# Designing a nanobody against the helical face of a DUF3077 protein

A cysteine sits in the middle of the site on this DUF3077 domain-containing protein, on a helix it shares with several alanines. Neighbouring helical residues add leucines, polar groups and charges. Structures and outcomes here are all computed, so each verdict comes from a model and none from an assay.

Target sequence: MFEKRSQPPSTFEVAATMAAIESLHGTLSMARALVVTGRAIDLAGLDREAARLCAAVACLPGDSGRALLDPLQTLTREVDLLTGCMPRP

Starting nanobody: QVQLQESGGGLVQPGGSLRLSCAASGSISRFLSMGWYRQAPGKQRELVAAIIRGGGTDYADSVKGRFTISRDNAKNTVYLQMNSLKPEDTAVYYCTAPDSDDNEIYWGQGTQVTVSS

Predicted structure:
Amino acid sequence: MFEKRSQPPSTFEVAATMAAIESLHGTLSMARALVVTGRAIDLAGLDREAARLCAAVACLPGDSGRALLDPLQTLTREVDLLTGCMPRP
Amino acid sequence: QVQLQESGGGLVQPGGSLRLSCAASGSISRFLSMGWYRQAPGKQRELVAAIIRGGGTDYADSVKGRFTISRDNAKNTVYLQMNSLKPEDTAVYYCTAPDSDDNEIYWGQGTQVTVSS
């Protein structure tokens, strides 16, 4: 047959990926608070790490990455908000 | 349902270039990210490049400086420009898009890239 159905998703991989998403989200939220107060920040690396985490979720075994799609959406919305703190009318 | 279709694979000499395309059946602006993965025979699937909605990118160390991911929202297409190709780049290349709206991780069927030594 096509796959091993008796092999559950690794809870360590999922939990580690979730923790990384939450950690980056916290960092992005803090960075956005600084930008809102008028502080200059360097976004280099933060958006790359967000891209890495999106890719990591897609690589999780089976369909275990689906559980992380909502956290990823929250993360990428924070990236969008941070990038969009640039000029607003 | 979204469908992803890869194209642009083929046979190329070492040092050559290829451009892979991944066309989506719907708007790609809604996806959290799009990415390219590859799998060689007997090896695990590995990340090649990813791009998030806001434009941030990530690359595998083995392709940095040689490959460039980009997207064109108007054409609903993500590209992988592959330069300075090496025999170790030989693999099936897959396009993927995680989508929280559908709670689905979409994958294409794959396109073969072969770099002959």
């Amino acid at each position: 047959m096509f796959e091993k159905r008796s092999q559950p998703p690794s809870t360590f991989e999922v939990a580690a990926t979730m923790a990384a998403i939450e950690s980056l989200h916290g960092t992005l939220s803090m960075a956005r608070a600084l930008v809102v107060t008028g502080r200059a920040i360097d976004l280099a690396g933060l958006d790359r790490e967000a891209a890495r985490l999106c890719a990591a979720v897609a690589c999780l075994p089976g369909d275990s990455g689906r559980a992380l799609l909502d956290p990823l959406q929250t993360l990428t919305r924070e990236v969008d908000l941070l990038t969009g703190c640039m000029p607003r009318p | 349902q979204v469908q992803l279709q890869e194209s642009g694979g083929g046979l190329v000499q070492p040092g050559g270039s290829l451009r892979l395309s991944c066309a989506a059946s719907g708007s790609i602006s809604r996806f959290l990210s799009m990415g390219w993965y590859r799998q060689a025979p007997g090896k695990q699937r590995e990340l090649v490049a990813a791009i998030i909605r806001g434009g941030g990118t990530d690359y595998a160390d083995s392709v940095k400086g040689r490959f460039t991911i980009s997207r064109d929202n108007a054409k609903n297409t993500v590209y992988l420009q592959m330069n300075s190709l090496k025999p170790e780049d030989t693999a099936v290349y897959y396009c993927t898009a995680p989508d929280s709206d559908d709670n689905e991780i979409y994958w294409g069927q794959g396109t073969q890239v072969t770099v002959s030594s």

Numbering is sequential along each chain, with no antibody scheme. All mutations are in the nanobody, and each candidate is compared with the parent, meaning the best design so far.

At the start, the binder's CDR2 lies along the target's Asp47 to Cys54 and reaches Thr76 and Asp80. CDR1 touches target Cys54, Leu72 and Gln73, while CDR3 covers Ala58, Gly65, Arg66 and Leu69. The binder's framework Tyr37 hydrogen bonds to the backbone of target Ala55.

## The CDR2 loop

The first candidate changes Gly56 to Ser, where the glycine only grazes target Asp47 and Ala51. It is predicted to bind far worse. The serine hydrogen bonds to Asp47, but the binder's Asp58 comes away from target Ala51. A new hydrogen bond may not repay a disturbance to the loop.

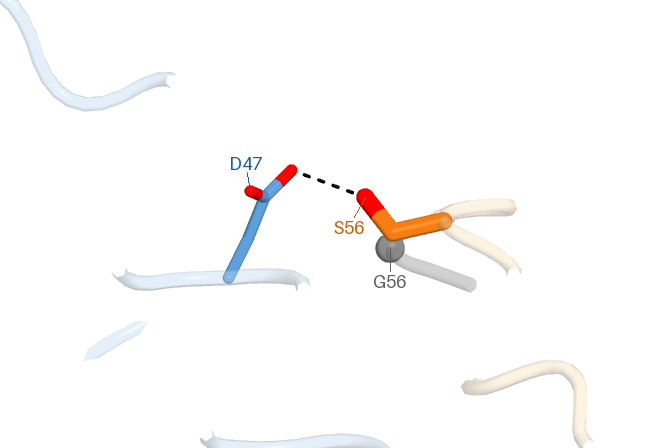
Gly56 to Ser beside target Asp47, with the old side chain gray, the new one orange and target residues blue. Throughout, dashed lines are the polar contacts of just the one model drawn; a bond that most other predictions lack is treated as absent in the text.

Next is Gly54 to Asn, at a position in faint contact with target Asp80. This is predicted to boost binding, and it becomes the parent. The asparagine rests against target Val79 and hydrogen bonds to Thr83, while the binder's Ser100 gains a bond to target Asp70. The amide probably helps by reaching a polar partner that glycine leaves unused.

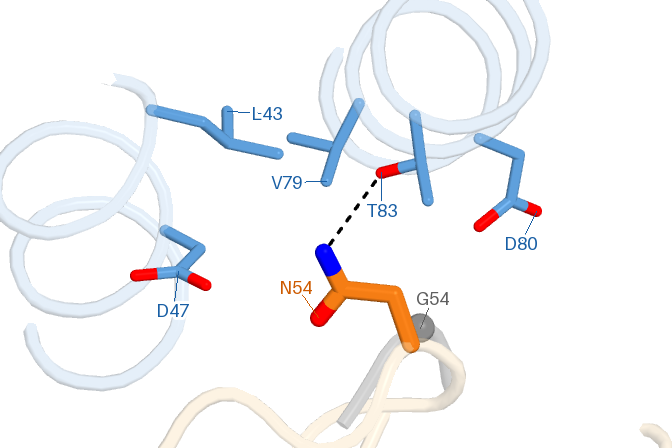
Gly54 to Asn, with target Leu43, Asp47, Val79, Asp80 and Thr83.

Asp58 lies against target Arg48, Ala51 and Arg52. Changing Asp58 to Trp leaves predicted binding about the same, so the parent stays. The indole touches the same residues, suggesting a spot with room for bulk and little need for negative charge.

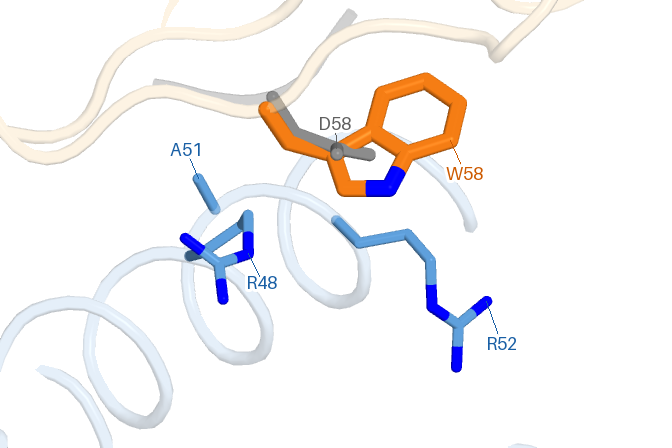
Asp58 to Trp, with target Arg48, Ala51 and Arg52.

Asn54 to Ile replaces the side chain that contacts target Val79 and bonds to Thr83. The candidate underperforms badly in silico. Isoleucine touches both, plus target Asp47, but cannot hydrogen bond, and the binder's Arg53 loses its bond to target Thr76. A branched hydrocarbon seems a poor match for this partly polar corner.

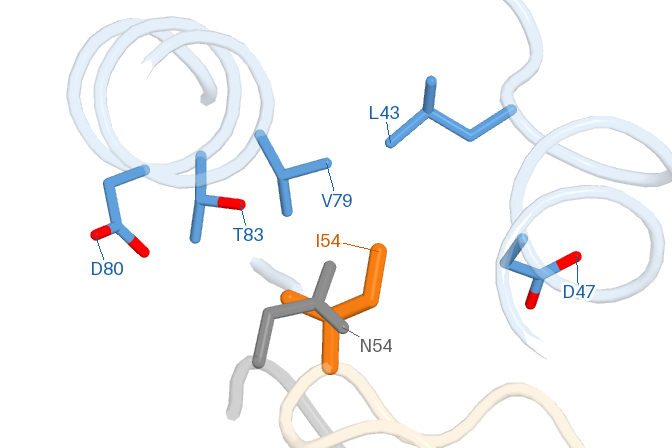
Asn54 to Ile, with target Leu43, Asp47, Val79, Asp80 and Thr83.

## The loops around the target's cysteine

In CDR3, Pro98 to Thr alters a residue that just brushes target Cys54 and Leu69. Predicted binding hardly moves, and the mutation is dropped. Threonine meets target Ala58, but the binder's Tyr37 leaves that residue, and its Arg53 and Ser100 lose hydrogen bonds. Gains and losses may simply cancel.

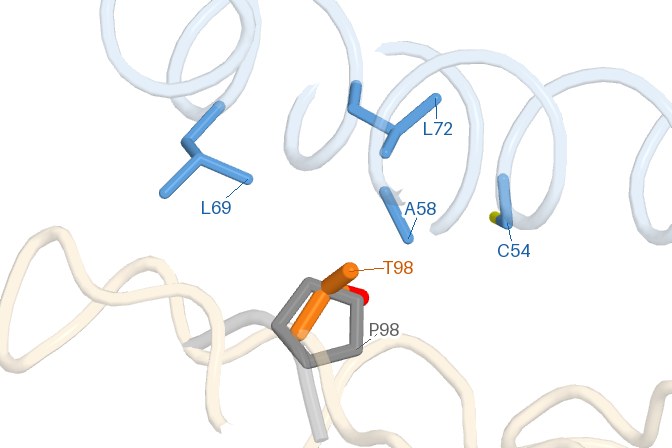
Pro98 to Thr, with target Cys54, Ala58, Leu69 and Leu72.

Asn54 to Ser puts a smaller polar group in place of the amide contacting target Val79 and Thr83. It is predicted to bind worse. Serine scarcely reaches either, so this position appears to need length as well as polarity.

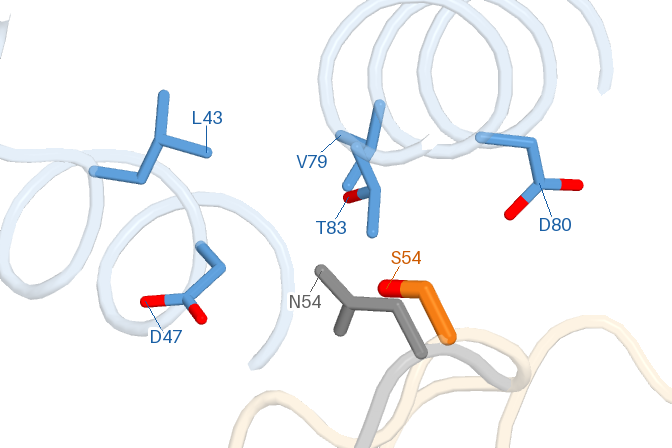
Asn54 to Ser, with target Leu43, Asp47, Val79, Asp80 and Thr83.

One candidate pairs Leu32 to Phe with Ile52 to Val. The leucine sits on target Leu72 and Gln73, and the isoleucine spans target Asp47, Ala50, Ala51 and Cys54. Together they are predicted to diminish binding. Phenylalanine adds target Cys54 and Thr76, while valine keeps only the alanines. The binder's Arg53 and Ser100 also lose their bonds to target Thr76 and Gln73. This candidate alone cannot say which mutation is responsible.

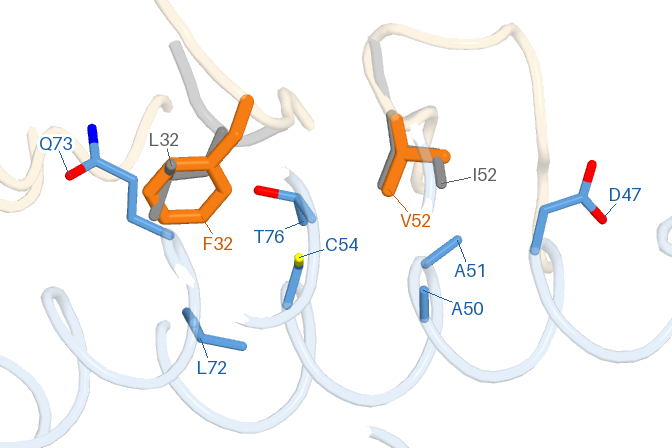
Leu32 to Phe and Ile52 to Val, with target Asp47, Ala50, Ala51, Cys54, Leu72, Gln73 and Thr76.

Leu32 to Trp comes with Ser33 to Ala, changing the residues on target Leu72 and Gln73 and on target Cys54, respectively. This pair is predicted to bind much worse, and the model finds no reliable placement for the nanobody. The indole may be too large, or the serine may matter, but there are no trustworthy contacts to decide it.

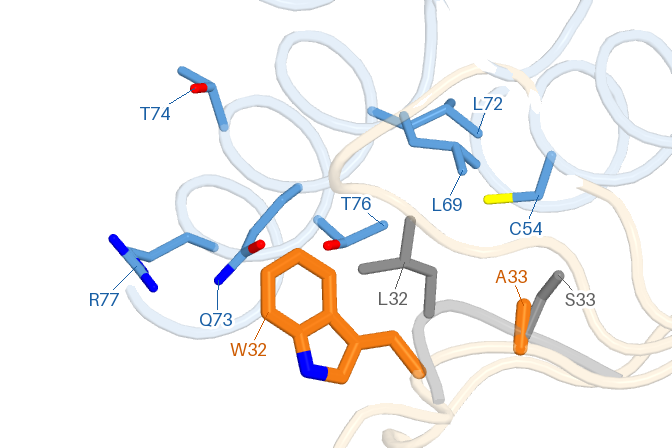
Leu32 to Trp and Ser33 to Ala, laid onto the parent's pose, with target Cys54, Leu69, Leu72, Gln73, Thr74, Thr76 and Arg77.

Leu32 to Phe now appears alone, again replacing the contact with target Leu72 and Gln73. It performs about like the parent in silico and is not kept. The ring shifts to target Cys54, Thr76, Val79 and Asp80, while the binder's Arg53 loses its bond to Thr76. Since phenylalanine alone is tolerated, the earlier pair's loss probably involves Val52, alone or in combination.

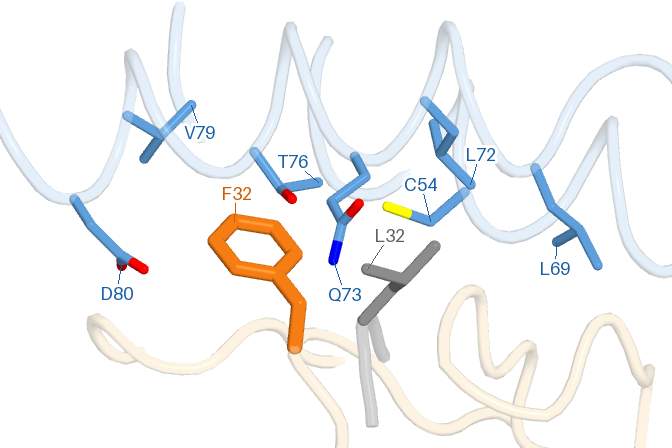
Leu32 to Phe, with target Cys54, Leu69, Leu72, Gln73, Thr76, Val79 and Asp80.

## Facing the alanine-rich helix

The binder's Ala50 lightly touches target Ala51 and Ala55. With Ala50 to Glu, the design underperforms in silico. Glutamate presses against those alanines and Cys54, and the binder's Asn54 loses its bond to target Thr83. The likely cost is a carboxylate placed on a surface with no positive partner.

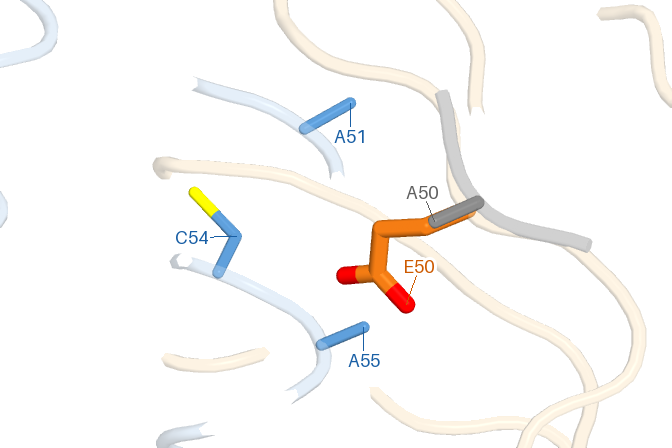
Binder Ala50 to Glu, with target Ala51, Cys54 and Ala55.

Gly56 to Ala is combined with Thr96 to Val. The glycine grazes target Asp47 and Ala51, and the threonine grazes target Ala58. Predicted binding is essentially unchanged, and neither is kept. Alanine contacts Asp47, valine stays marginal, and the binder's Ile52 slips off target Asp47 and Ala50. Unless valine is compensating, position 56 can take a methyl group, which suggests that serine's trouble lies in its hydroxyl.

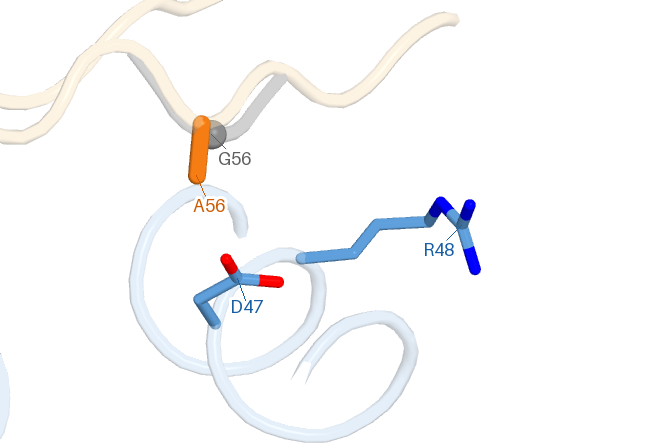
Gly56 to Ala, with target Asp47 and Arg48.

Asp58 to Asn removes the charge next to target Arg48, Ala51 and Arg52. The candidate is predicted to bind about as well as the parent, which stays. Asparagine gives up Arg48 and keeps the others, so that contact looks dispensable.

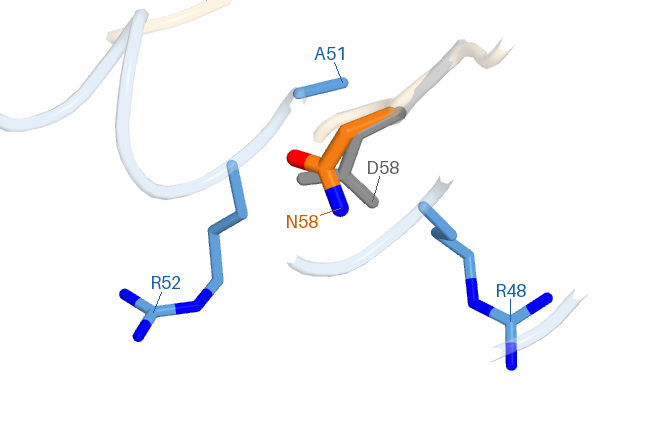
Asp58 to Asn, with target Arg48, Ala51 and Arg52.

Thr57 to Pro and Thr96 to Pro change residues that are barely in reach of the target, the first near its Arg48 and Ala51 and the second near its Ala58. They are predicted to diminish binding sharply, and no dependable pose emerges. Proline restricts the backbone and removes its hydrogen bond donor, so either might distort the nanobody.

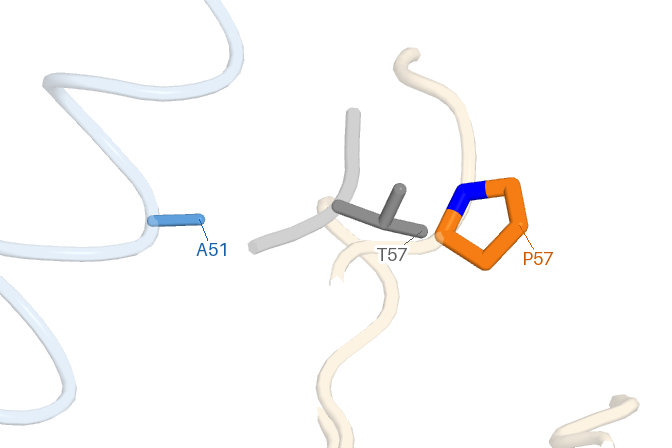
Thr57 to Pro, with target Ala51.

Another pair is Ile52 to His with Pro98 to Val. The isoleucine covers target Asp47, Ala50, Ala51 and Cys54, while the proline skims Cys54 and Leu69. This candidate underperforms by a wide margin in silico, and its docking is too uncertain to interpret. A polar ring on the alanine patch is a plausible cause, but valine cannot be cleared.

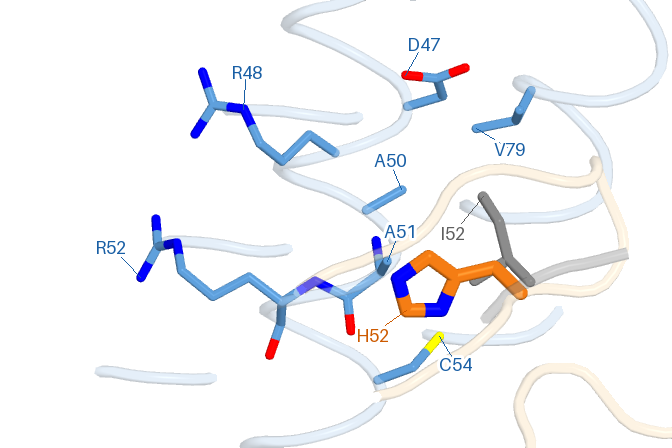
Ile52 to His, laid onto the parent's pose, with target Asp47, Arg48, Ala50, Ala51, Arg52, Cys54 and Val79.

## Around the target's Leu69 and out to the rim

Pro98 to Leu revisits the position that skims target Cys54 and Leu69. It is predicted to bind better and becomes the parent. Leucine settles against target Cys54, Val57, Ala58 and Leu69, although the binder's Arg53 and Ser100 lose their bonds to target Thr76 and Asp70. Its longer nonpolar side chain probably fills space between the helices that proline and threonine leave open.

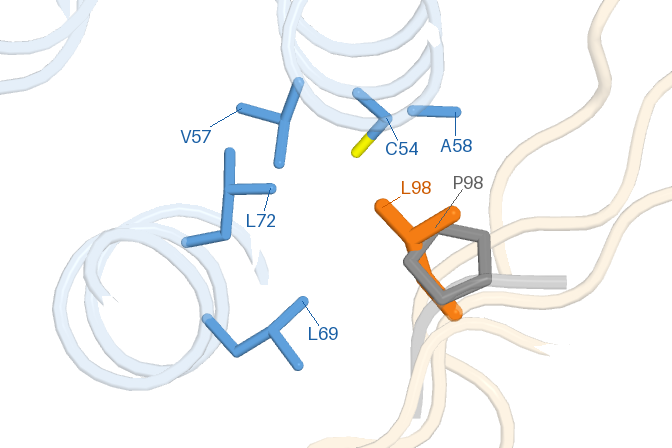
Pro98 to Leu, with target Cys54, Val57, Ala58, Leu69 and Leu72.

Ile105 to Gly removes a side chain lying across target Ala58, Gly65, Arg66 and Leu69. The mutation is predicted to diminish binding greatly. Glycine makes no stable contact, and the binder's Tyr37 also leaves target Ala58. A new salt bridge from binder Arg45 to target Glu3 apparently cannot replace the lost hydrophobic cover.

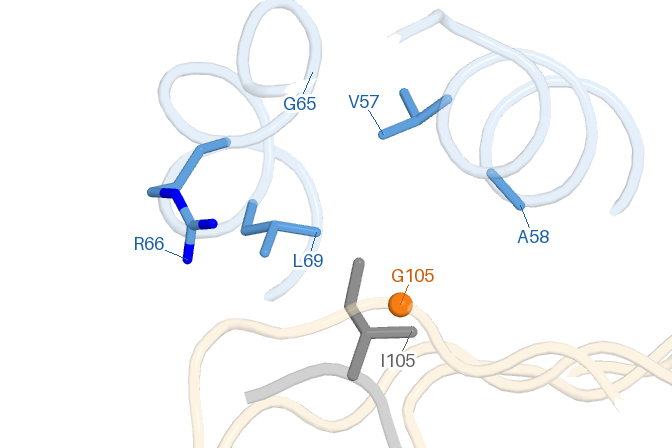
Ile105 to Gly, with target Val57, Ala58, Gly65, Arg66 and Leu69.

Leu32 to Ile arrives with Thr57 to Ala. In this parent the leucine touches target Leu72, Gln73 and Thr76, and the threonine only brushes target Arg48 and Ala51. The pair outperforms the parent in silico, and both are carried forward. Isoleucine adds target Leu69, while alanine remains peripheral. The binder's Arg53 now hydrogen bonds to target Gln73 and Thr76, and its Ser100 regains target Asp70. Better seating of CDR1 could explain this, but neither mutation is tested alone.

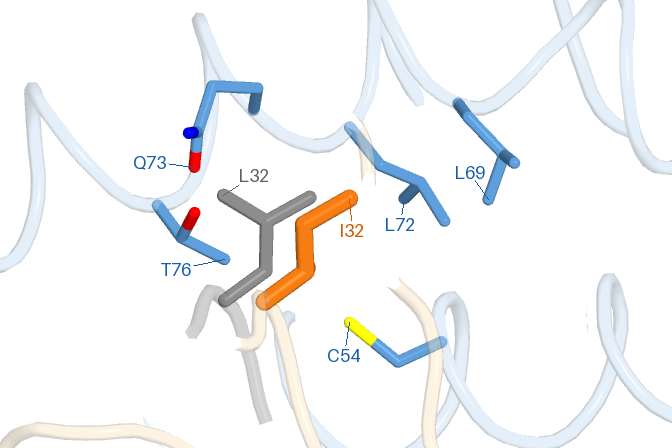
Leu32 to Ile, with target Cys54, Leu69, Leu72, Gln73 and Thr76.

Asp58 to Asn returns on this new parent, where the aspartate still touches target Arg48, Ala51 and Arg52. Again there is no clear change in predicted binding, and aspartate stays. Asparagine lets go of Arg48 as before, supporting the idea that this edge is permissive.

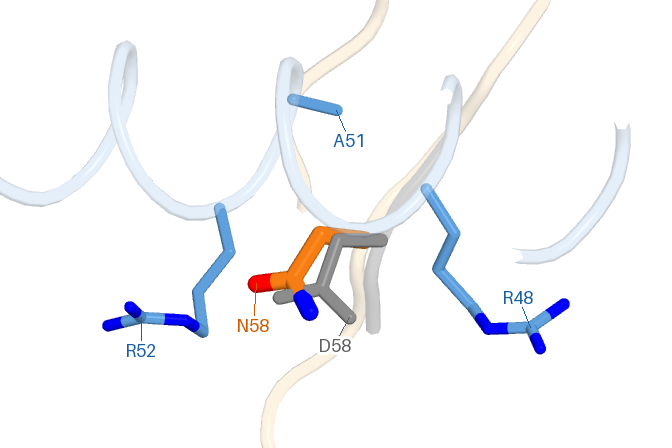
Asp58 to Asn in the updated parent, with target Arg48, Ala51 and Arg52.

## What this target wants

The best design carries Leu32 to Ile, Gly54 to Asn, Thr57 to Ala and Pro98 to Leu. It is predicted to bind far better than the starting nanobody, with a confidently modelled interface.

Best design: QVQLQESGGGLVQPGGSLRLSCAASGSISRFISMGWYRQAPGKQRELVAAIIRNGGADYADSVKGRFTISRDNAKNTVYLQMNSLKPEDTAVYYCTALDSDDNEIYWGQGTQVTVSS

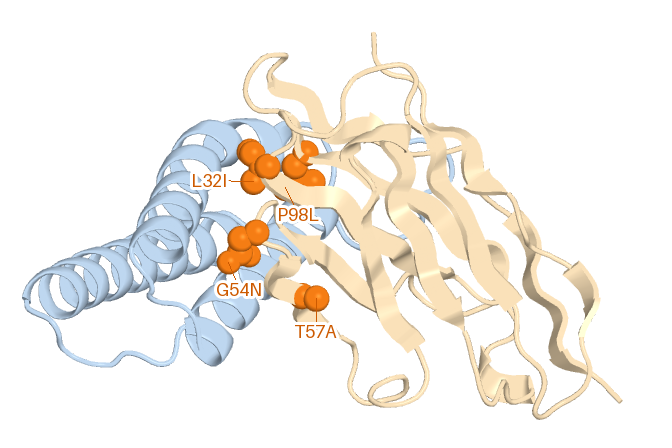
The whole final complex, with the target pale blue, the binder pale orange and the side chains that differ from the start as orange spheres.

The predictions favor aliphatic side chains over the target's Cys54, Val57, Ala58 and Leu69, supplied by the binder's Leu98 and Ile105. They also support keeping binder Ile52 on the target's alanine patch and Ile32 against its Leu69 and Leu72, though that evidence comes from paired mutations.

At the polar edge, they favor asparagine at binder position 54, long enough to hydrogen bond with target Thr83 and, in the best design, Asp47. That design also keeps binder Arg53 on target Asp80, Glu104 on Arg66 and Tyr37 on the Ala55 backbone, none of them tested by mutation. Binder position 58 accepts Asp, Asn or Trp with little predicted difference.

In the binder, the predictions argue against Glu at 50, Ser or Ile at 54, Ser at 56 and Gly at 105. The pairs Trp32 with Ala33, His52 with Val98, and Pro57 with Pro96 are also disfavored, without blame falling on any single member.